# Fitting a minibinder to a Streptomyces HEAT repeat protein

The surface this binder covers is built mostly from helices, with a few loops between them, and it mixes aromatic rings with histidines and arginines. It belongs to a HEAT repeat domain-containing protein from Streptomyces. The binder, 66 residues long, meets it with its second and third helices.

Target sequence: MSARFPEIASVEEFIRLRLSEDPAEYDRSAWASMPPSVWWQLVHEHPEMRFWAAHNRTCPPEVLAELIKDDDWRVRHRVLGRHSCPSELLEQLADDPHDAVRNTVATHSRSPRSAVARLVDDPWPVIAEAARARLANWPAP

Starting binder sequence: MSAKEFMDIIRKAAKEMPDYIPVFIANVEQFIEENYDVLSEDELAQLKSLLTSFFKAFQKWLKAER

All structures and outcomes here are computed from models of the interface, and none is measured. Each variant is compared with its parent, the best design up to that point. Replacements are always in the binder.

## Phe55→Asn

Predicted binding is weaker with Phe55→Asn. In the parent, this helix 3 phenylalanine lies against the target's Trp52 and His55. The variant cannot be placed reliably on the target, so its contacts are unknown. A short, neutral amide probably gives up the ring's packing and offers too little in exchange.

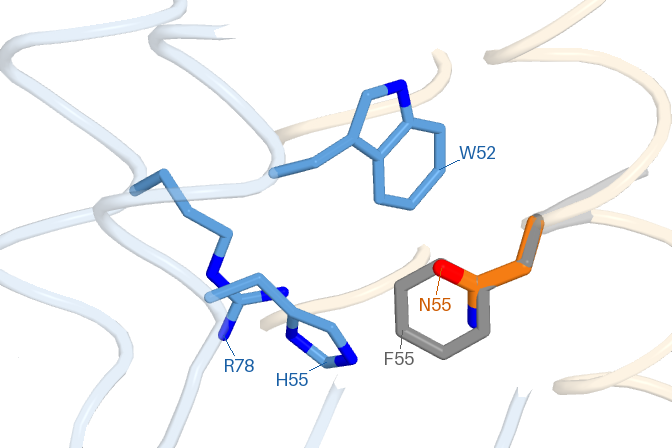
Phe55→Asn laid onto the parent's pose, with the old side chain in gray, the new one in orange, and target residues Trp52, His55 and Arg78 in blue. These views use one predicted model apiece and draw its polar contacts as dashes; only those that persist from model to model count as bonds in the text.

## Tyr20→Ser and Glu29→Asp

Together, Tyr20→Ser and Glu29→Asp make predicted binding much weaker. Both sit in helix 2, where Tyr20 rests on the target's Trp73, His98 and Ala100, and Glu29 forms a salt bridge with target Arg78. Serine removes a ring, while aspartate keeps the charge but shortens its reach. No dependable pose emerges, and either replacement could be responsible.

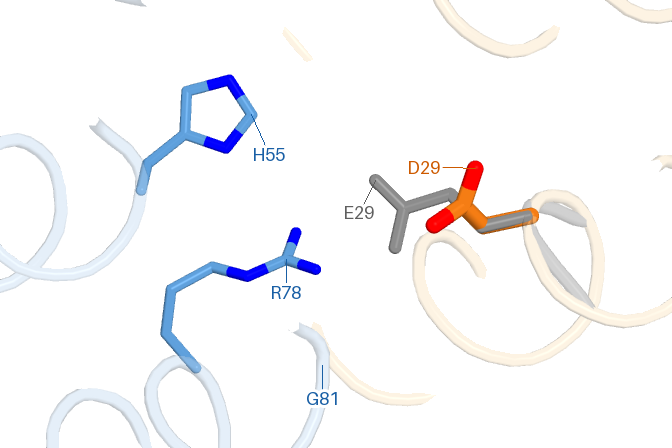
Glu29→Asp superimposed on the parent's pose, near target His55, Arg78 and Gly81.

## Glu29→Gln

On its own, Glu29→Gln gives far weaker predicted binding. Glutamine is nearly the same size as glutamate, but it is neutral and cannot form the salt bridge to target Arg78. The binder's placement becomes uncertain, which suggests that the negative charge matters here.

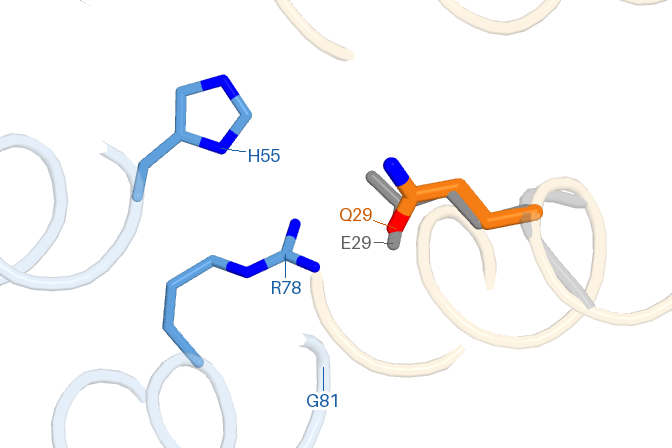
Glu29→Gln overlaid on the parent's pose, with target His55, Arg78 and Gly81.

## Phe55→Trp

The Phe55→Trp variant has weaker predicted binding. A larger ring might seem a natural partner for the target's Trp52 and His55, but the model finds no convincing arrangement of the complex. The indole may be too bulky for the space that phenylalanine occupies.

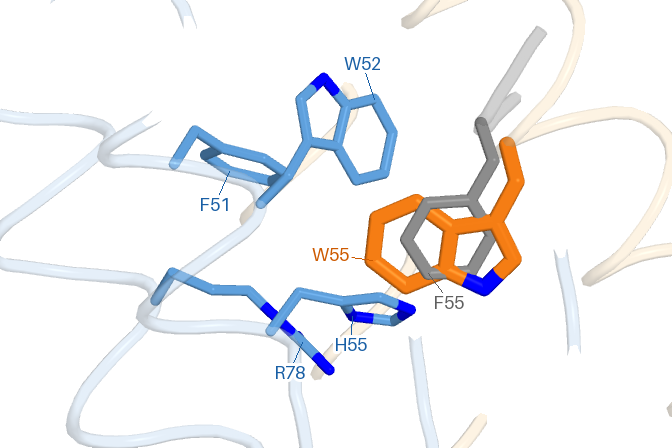
Phe55→Trp among target Phe51, Trp52, His55 and Arg78.

## Gln30→Thr

Gln30→Thr leaves predicted binding about the same. Neither side chain keeps a consistent contact with the target from this helix 2 position, so there is probably little to gain or lose. The starting design remains the parent.

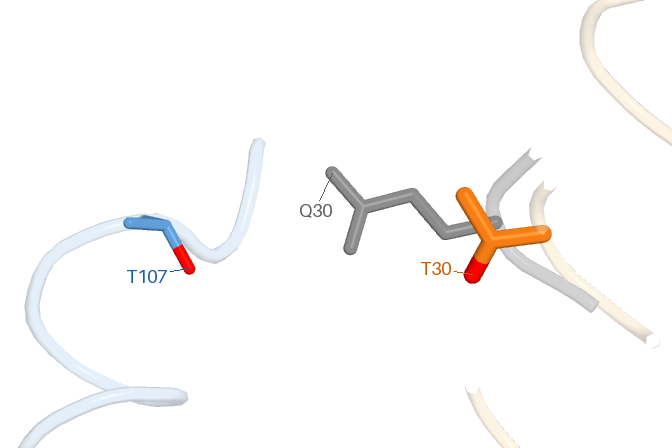
Gln30→Thr, shown with target Thr107.

## Glu33→Thr and Arg66→Asn

Predicted binding hardly moves with Glu33→Thr and Arg66→Asn. In helix 2, threonine settles against target His83, which the glutamate only grazes. At the binder's end, asparagine lies against target Glu48 as arginine does. Binder Lys56 also picks up target Tyr26, but these added contacts bring no clear benefit, and neither replacement is kept.

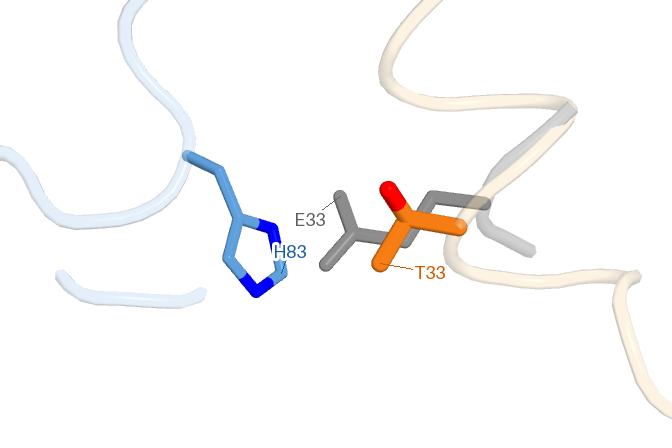
Glu33→Thr beside target His83.

## Phe55→Glu

With Phe55→Glu, predicted binding is stronger. Glutamate still leans on target Trp52 and, although the packing against His55 drops away, it adds a salt bridge to target Arg18. Its methylene groups can cover part of a ring while its carboxylate pairs with an arginine, a combination that may explain its advantage over asparagine and tryptophan.

Elsewhere, binder Glu29 gains a salt bridge to target Arg82, and binder Thr52 and Lys56 meet target Tyr26. Binder Gln59 loses its hydrogen bond to Arg18. This variant becomes the parent.

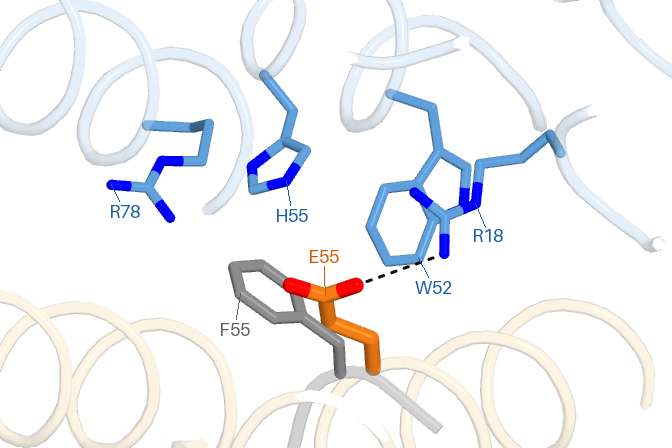
Phe55→Glu with target Arg18, Trp52, His55 and Arg78.

## Glu29→Tyr and Leu62→Asn

Combining Glu29→Tyr with Leu62→Asn leads to much weaker predicted binding. The parent's Glu29 pairs with both Arg78 and Arg82 of the target, whereas Leu62, in helix 3, only brushes target Glu48 and Trp52. The variant has no trustworthy pose. Given the glutamine result, losing the charge at position 29 is the likelier cause, though the two effects are not separated.

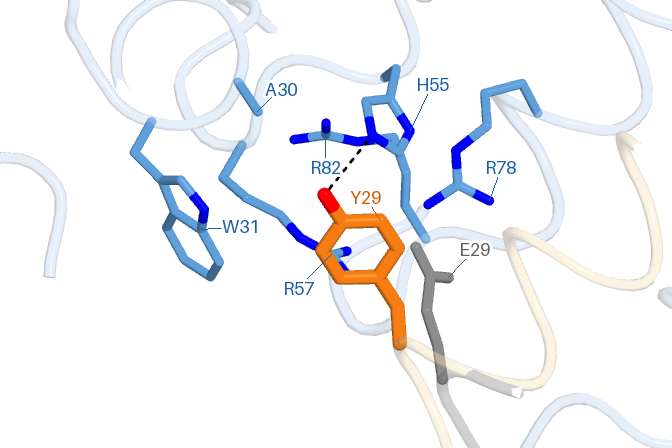
Glu29→Tyr amid target residues including Trp31, Arg57, Arg78 and Arg82.

## Glu55→Asp and Gln59→Tyr

Predicted binding is far weaker after Glu55→Asp and Gln59→Tyr. In the parent, Glu55 links target Arg18 and Trp52, while Gln59, one turn along, touches target Leu19 and Trp52 and hydrogen-bonds to the latter. Aspartate may be too short to serve both partners, or tyrosine may crowd the site. With two replacements and an unsettled pose, both readings stay open.

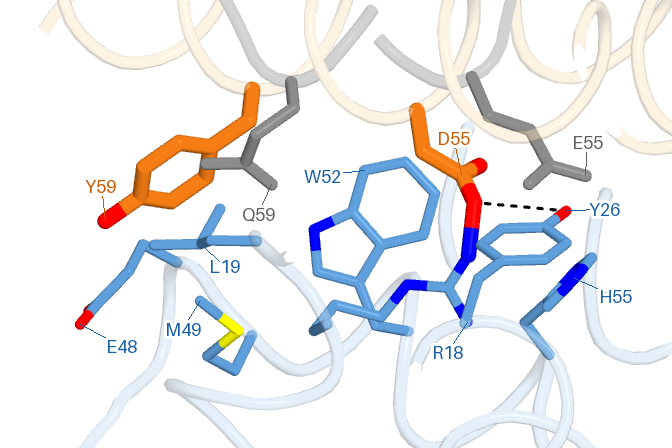
Glu55→Asp and Gln59→Tyr, with target residues including Arg18, Leu19, Trp52 and His55.

## Glu55→Arg

Reversing the charge through Glu55→Arg makes predicted binding much weaker. A positive side chain now replaces the salt-bridge partner of target Arg18. Repulsion and extra bulk are plausible causes, although the complex is modelled too uncertainly to show either.

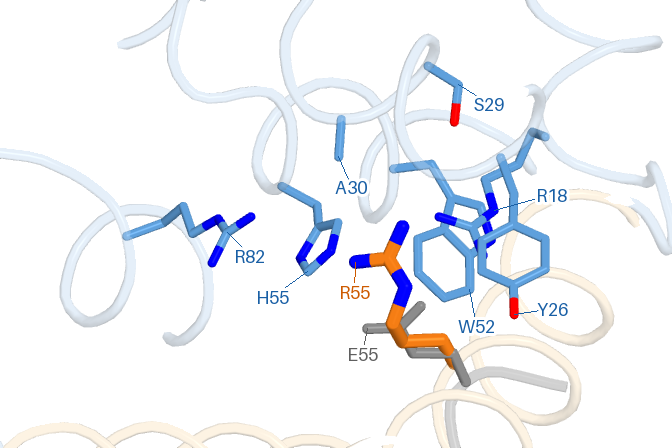
Glu55→Arg laid onto the parent's pose, near target Arg18, Tyr26, Trp52, His55 and Arg82.

## Tyr20→Thr

Tyr20→Thr has little effect on predicted binding. The tyrosine lies against target Trp73 and His98 and hydrogen-bonds to Asp99, whereas threonine merely skims Trp73. Binder Glu55 gains contact with target His55, but the contacts do not clearly explain why the ring is so dispensable. This tolerance hints that Glu29→Asp is the costlier half of the earlier pair with Tyr20→Ser. The parent keeps Tyr20.

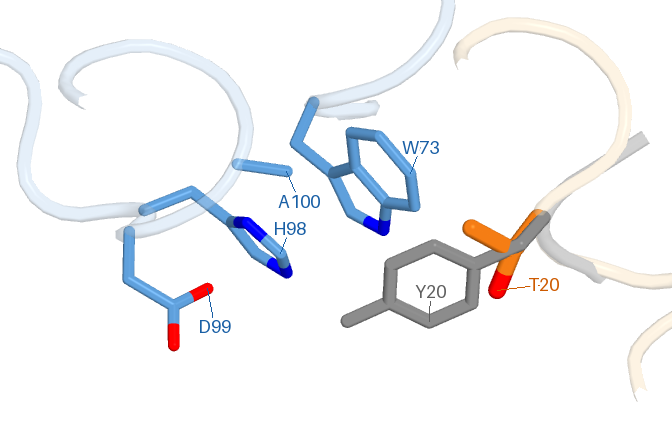
Tyr20→Thr with target Trp73, His98, Asp99 and Ala100.

## Pro22→Ile

Weaker predicted binding follows Pro22→Ile. The proline, in helix 2, nestles against target Phe51 and Arg74. Isoleucine keeps both and also reaches target Trp73 and His77. Meanwhile, binder Tyr20 leaves Trp73 and gains target Ala100, and binder Glu65 pairs with Arg74.

The extra contacts do not account for the decline. Proline's compact ring and restricted backbone may suit this spot better than a branched side chain.

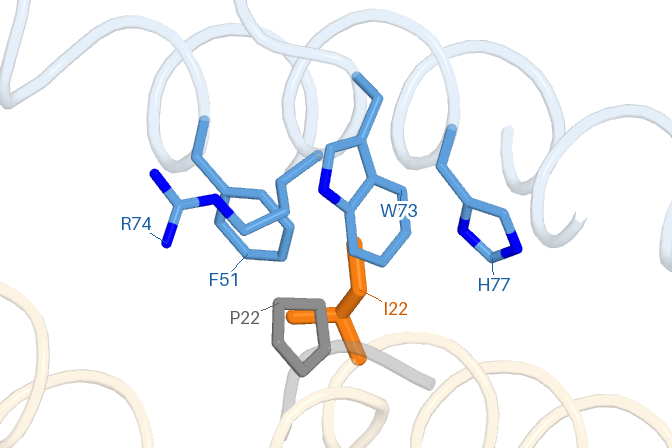
Pro22→Ile with target Phe51, Trp73, Arg74 and His77.

## Pro22→Asp

For Pro22→Asp, predicted binding is far weaker. An acid near target Arg74 could in principle form a salt bridge, yet no well-defined complex results. Proline also covers target Phe51, and putting a carboxylate against that nonpolar ring would probably cost it its surrounding water without enough compensation.

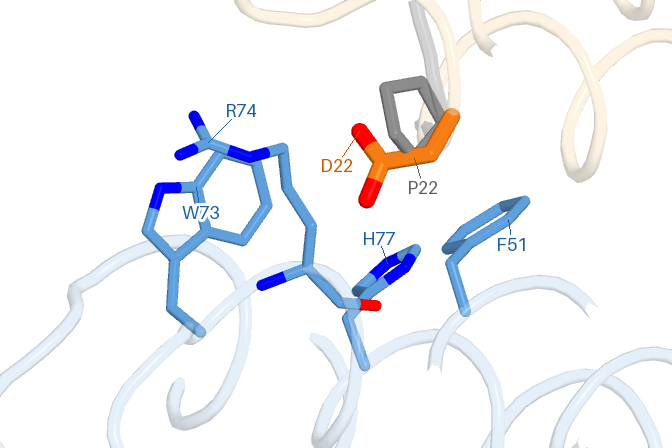
Pro22→Asp superimposed on the parent's pose, with target Phe51, Trp73, Arg74 and His77.

## Ala26→Tyr

Ala26→Tyr makes predicted binding much stronger. The small alanine in helix 2 scarcely reaches target His77 and Arg78. Tyrosine extends across the target's His77, Leu80, Gly81, Thr104 and His108. Glycine has no side chain and can leave room for a flat ring, so the gain probably comes from filling a patch that alanine leaves uncovered.

Along the same helix, Tyr20 gains target Ala100, Glu29 adds a salt bridge to target Arg57, and Glu33 hydrogen-bonds to target His83. Hydrogen bonds from binder Tyr20 to target Asp99 and from binder Gln59 to target Trp52 are lost. The new parent carries both Glu55 and Tyr26.

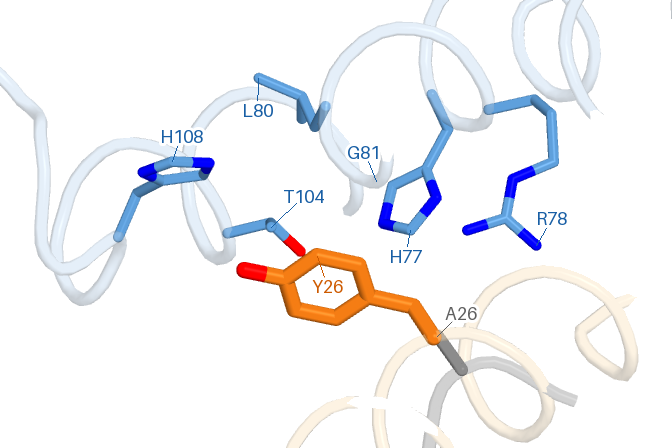
Ala26→Tyr with target His77, Arg78, Leu80, Gly81, Thr104 and His108.

## Trp61→His and Arg66→Gln

The pair Trp61→His and Arg66→Gln yields stronger predicted binding. Tryptophan in helix 3 lies against target Arg74, which the smaller histidine touches only lightly. Position 66 stays in marginal contact with target Glu48.

The new interaction is a salt bridge from binder Glu65 to Arg74. Removing the bulky indole may let those charges approach, but neither replacement is tested alone. Both are carried forward.

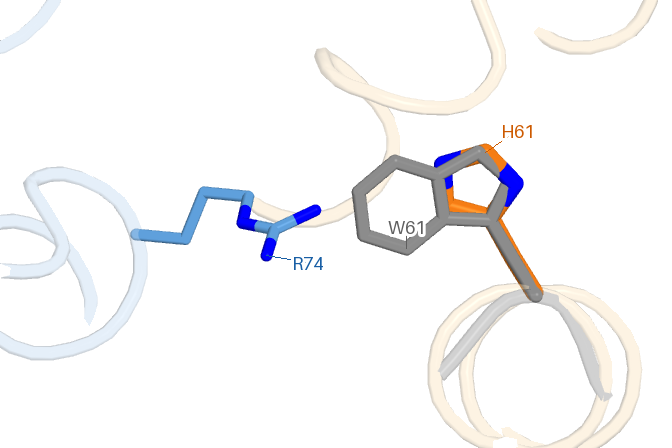
Trp61→His beside target Arg74.

## Asp19→Ile and His61→Asp

Predicted binding is essentially unchanged by Asp19→Ile and His61→Asp. In helix 2, Asp19's salt bridge to target Arg74 gives way to a glancing contact between isoleucine and target Trp73. Asp61 finds no lasting partner. Binder Tyr20 also loses target His98, and binder Glu55 loses its bridge to target Arg18. The contacts leave the level outcome unexplained, and the parent stays.

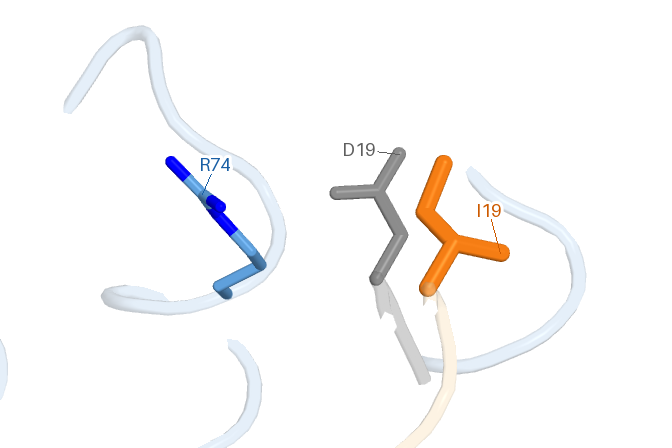
Asp19→Ile, shown with target Arg74.

## Asp19→Pro and Glu33→Asp

With Asp19→Pro and Glu33→Asp, predicted binding stays close to the parent's. Proline gives up the bridge to target Arg74 and just grazes Trp73, while the shorter acid at 33 loses the hydrogen bond to target His83. Binder Gln59 shifts its hydrogen bond from target Arg18 to Trp52, and binder Gln66 settles against target Glu48. The lost interactions appear to be minor or offset. Neither replacement is kept.

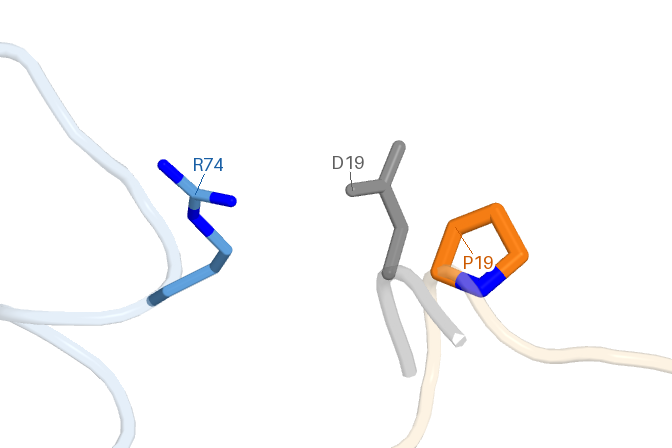
Asp19→Pro, shown with target Arg74.

## The best design and what this target favors

The best design combines Ala26→Tyr, Phe55→Glu, Trp61→His and Arg66→Gln. Its predicted binding is much stronger than that of the start, and its interface is modelled with confidence.

Final binder sequence: MSAKEFMDIIRKAAKEMPDYIPVFIYNVEQFIEENYDVLSEDELAQLKSLLTSFEKAFQKHLKAEQ

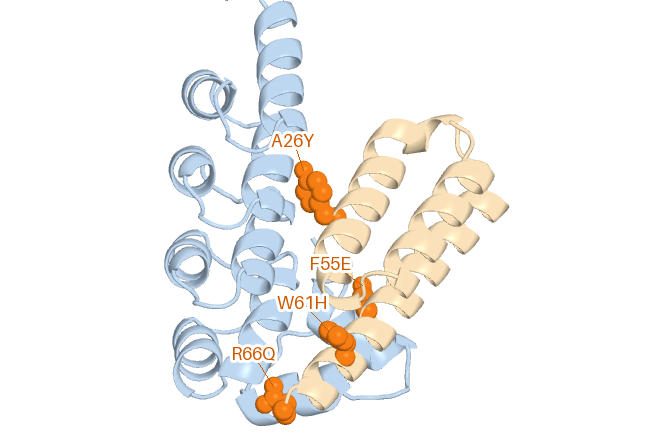
The whole final complex, with the target in pale blue, the binder in pale orange, and side chains that differ from the start as orange spheres.

On binder helix 2, the predictions favor tyrosine at 26 to cover the patch around target Gly81, glutamate at 29 to pair with target Arg57, Arg78 and Arg82, and proline at 22 against target Phe51 and Arg74.

On helix 3, they favor glutamate at 55, which bridges to target Arg18, lies against Trp52 and His55, and hydrogen-bonds to that histidine. Binder His61 and Gln66 are favored as a pair, accompanied by a bridge from Glu65 to target Arg74. Binder Val23, Phe58 and Gln59 also cover the target's aromatic rings, although none is varied alone.

Binder positions 19, 20, 30 and 33 look more forgiving. The predictions argue against removing the charge at 29, exchanging Pro22 for isoleucine or aspartate, placing asparagine, tryptophan or arginine at 55, or combining Asp55 with Tyr59. Overall, they favor glutamates that reach the target's arginines, with a large ring where the surface has room for one.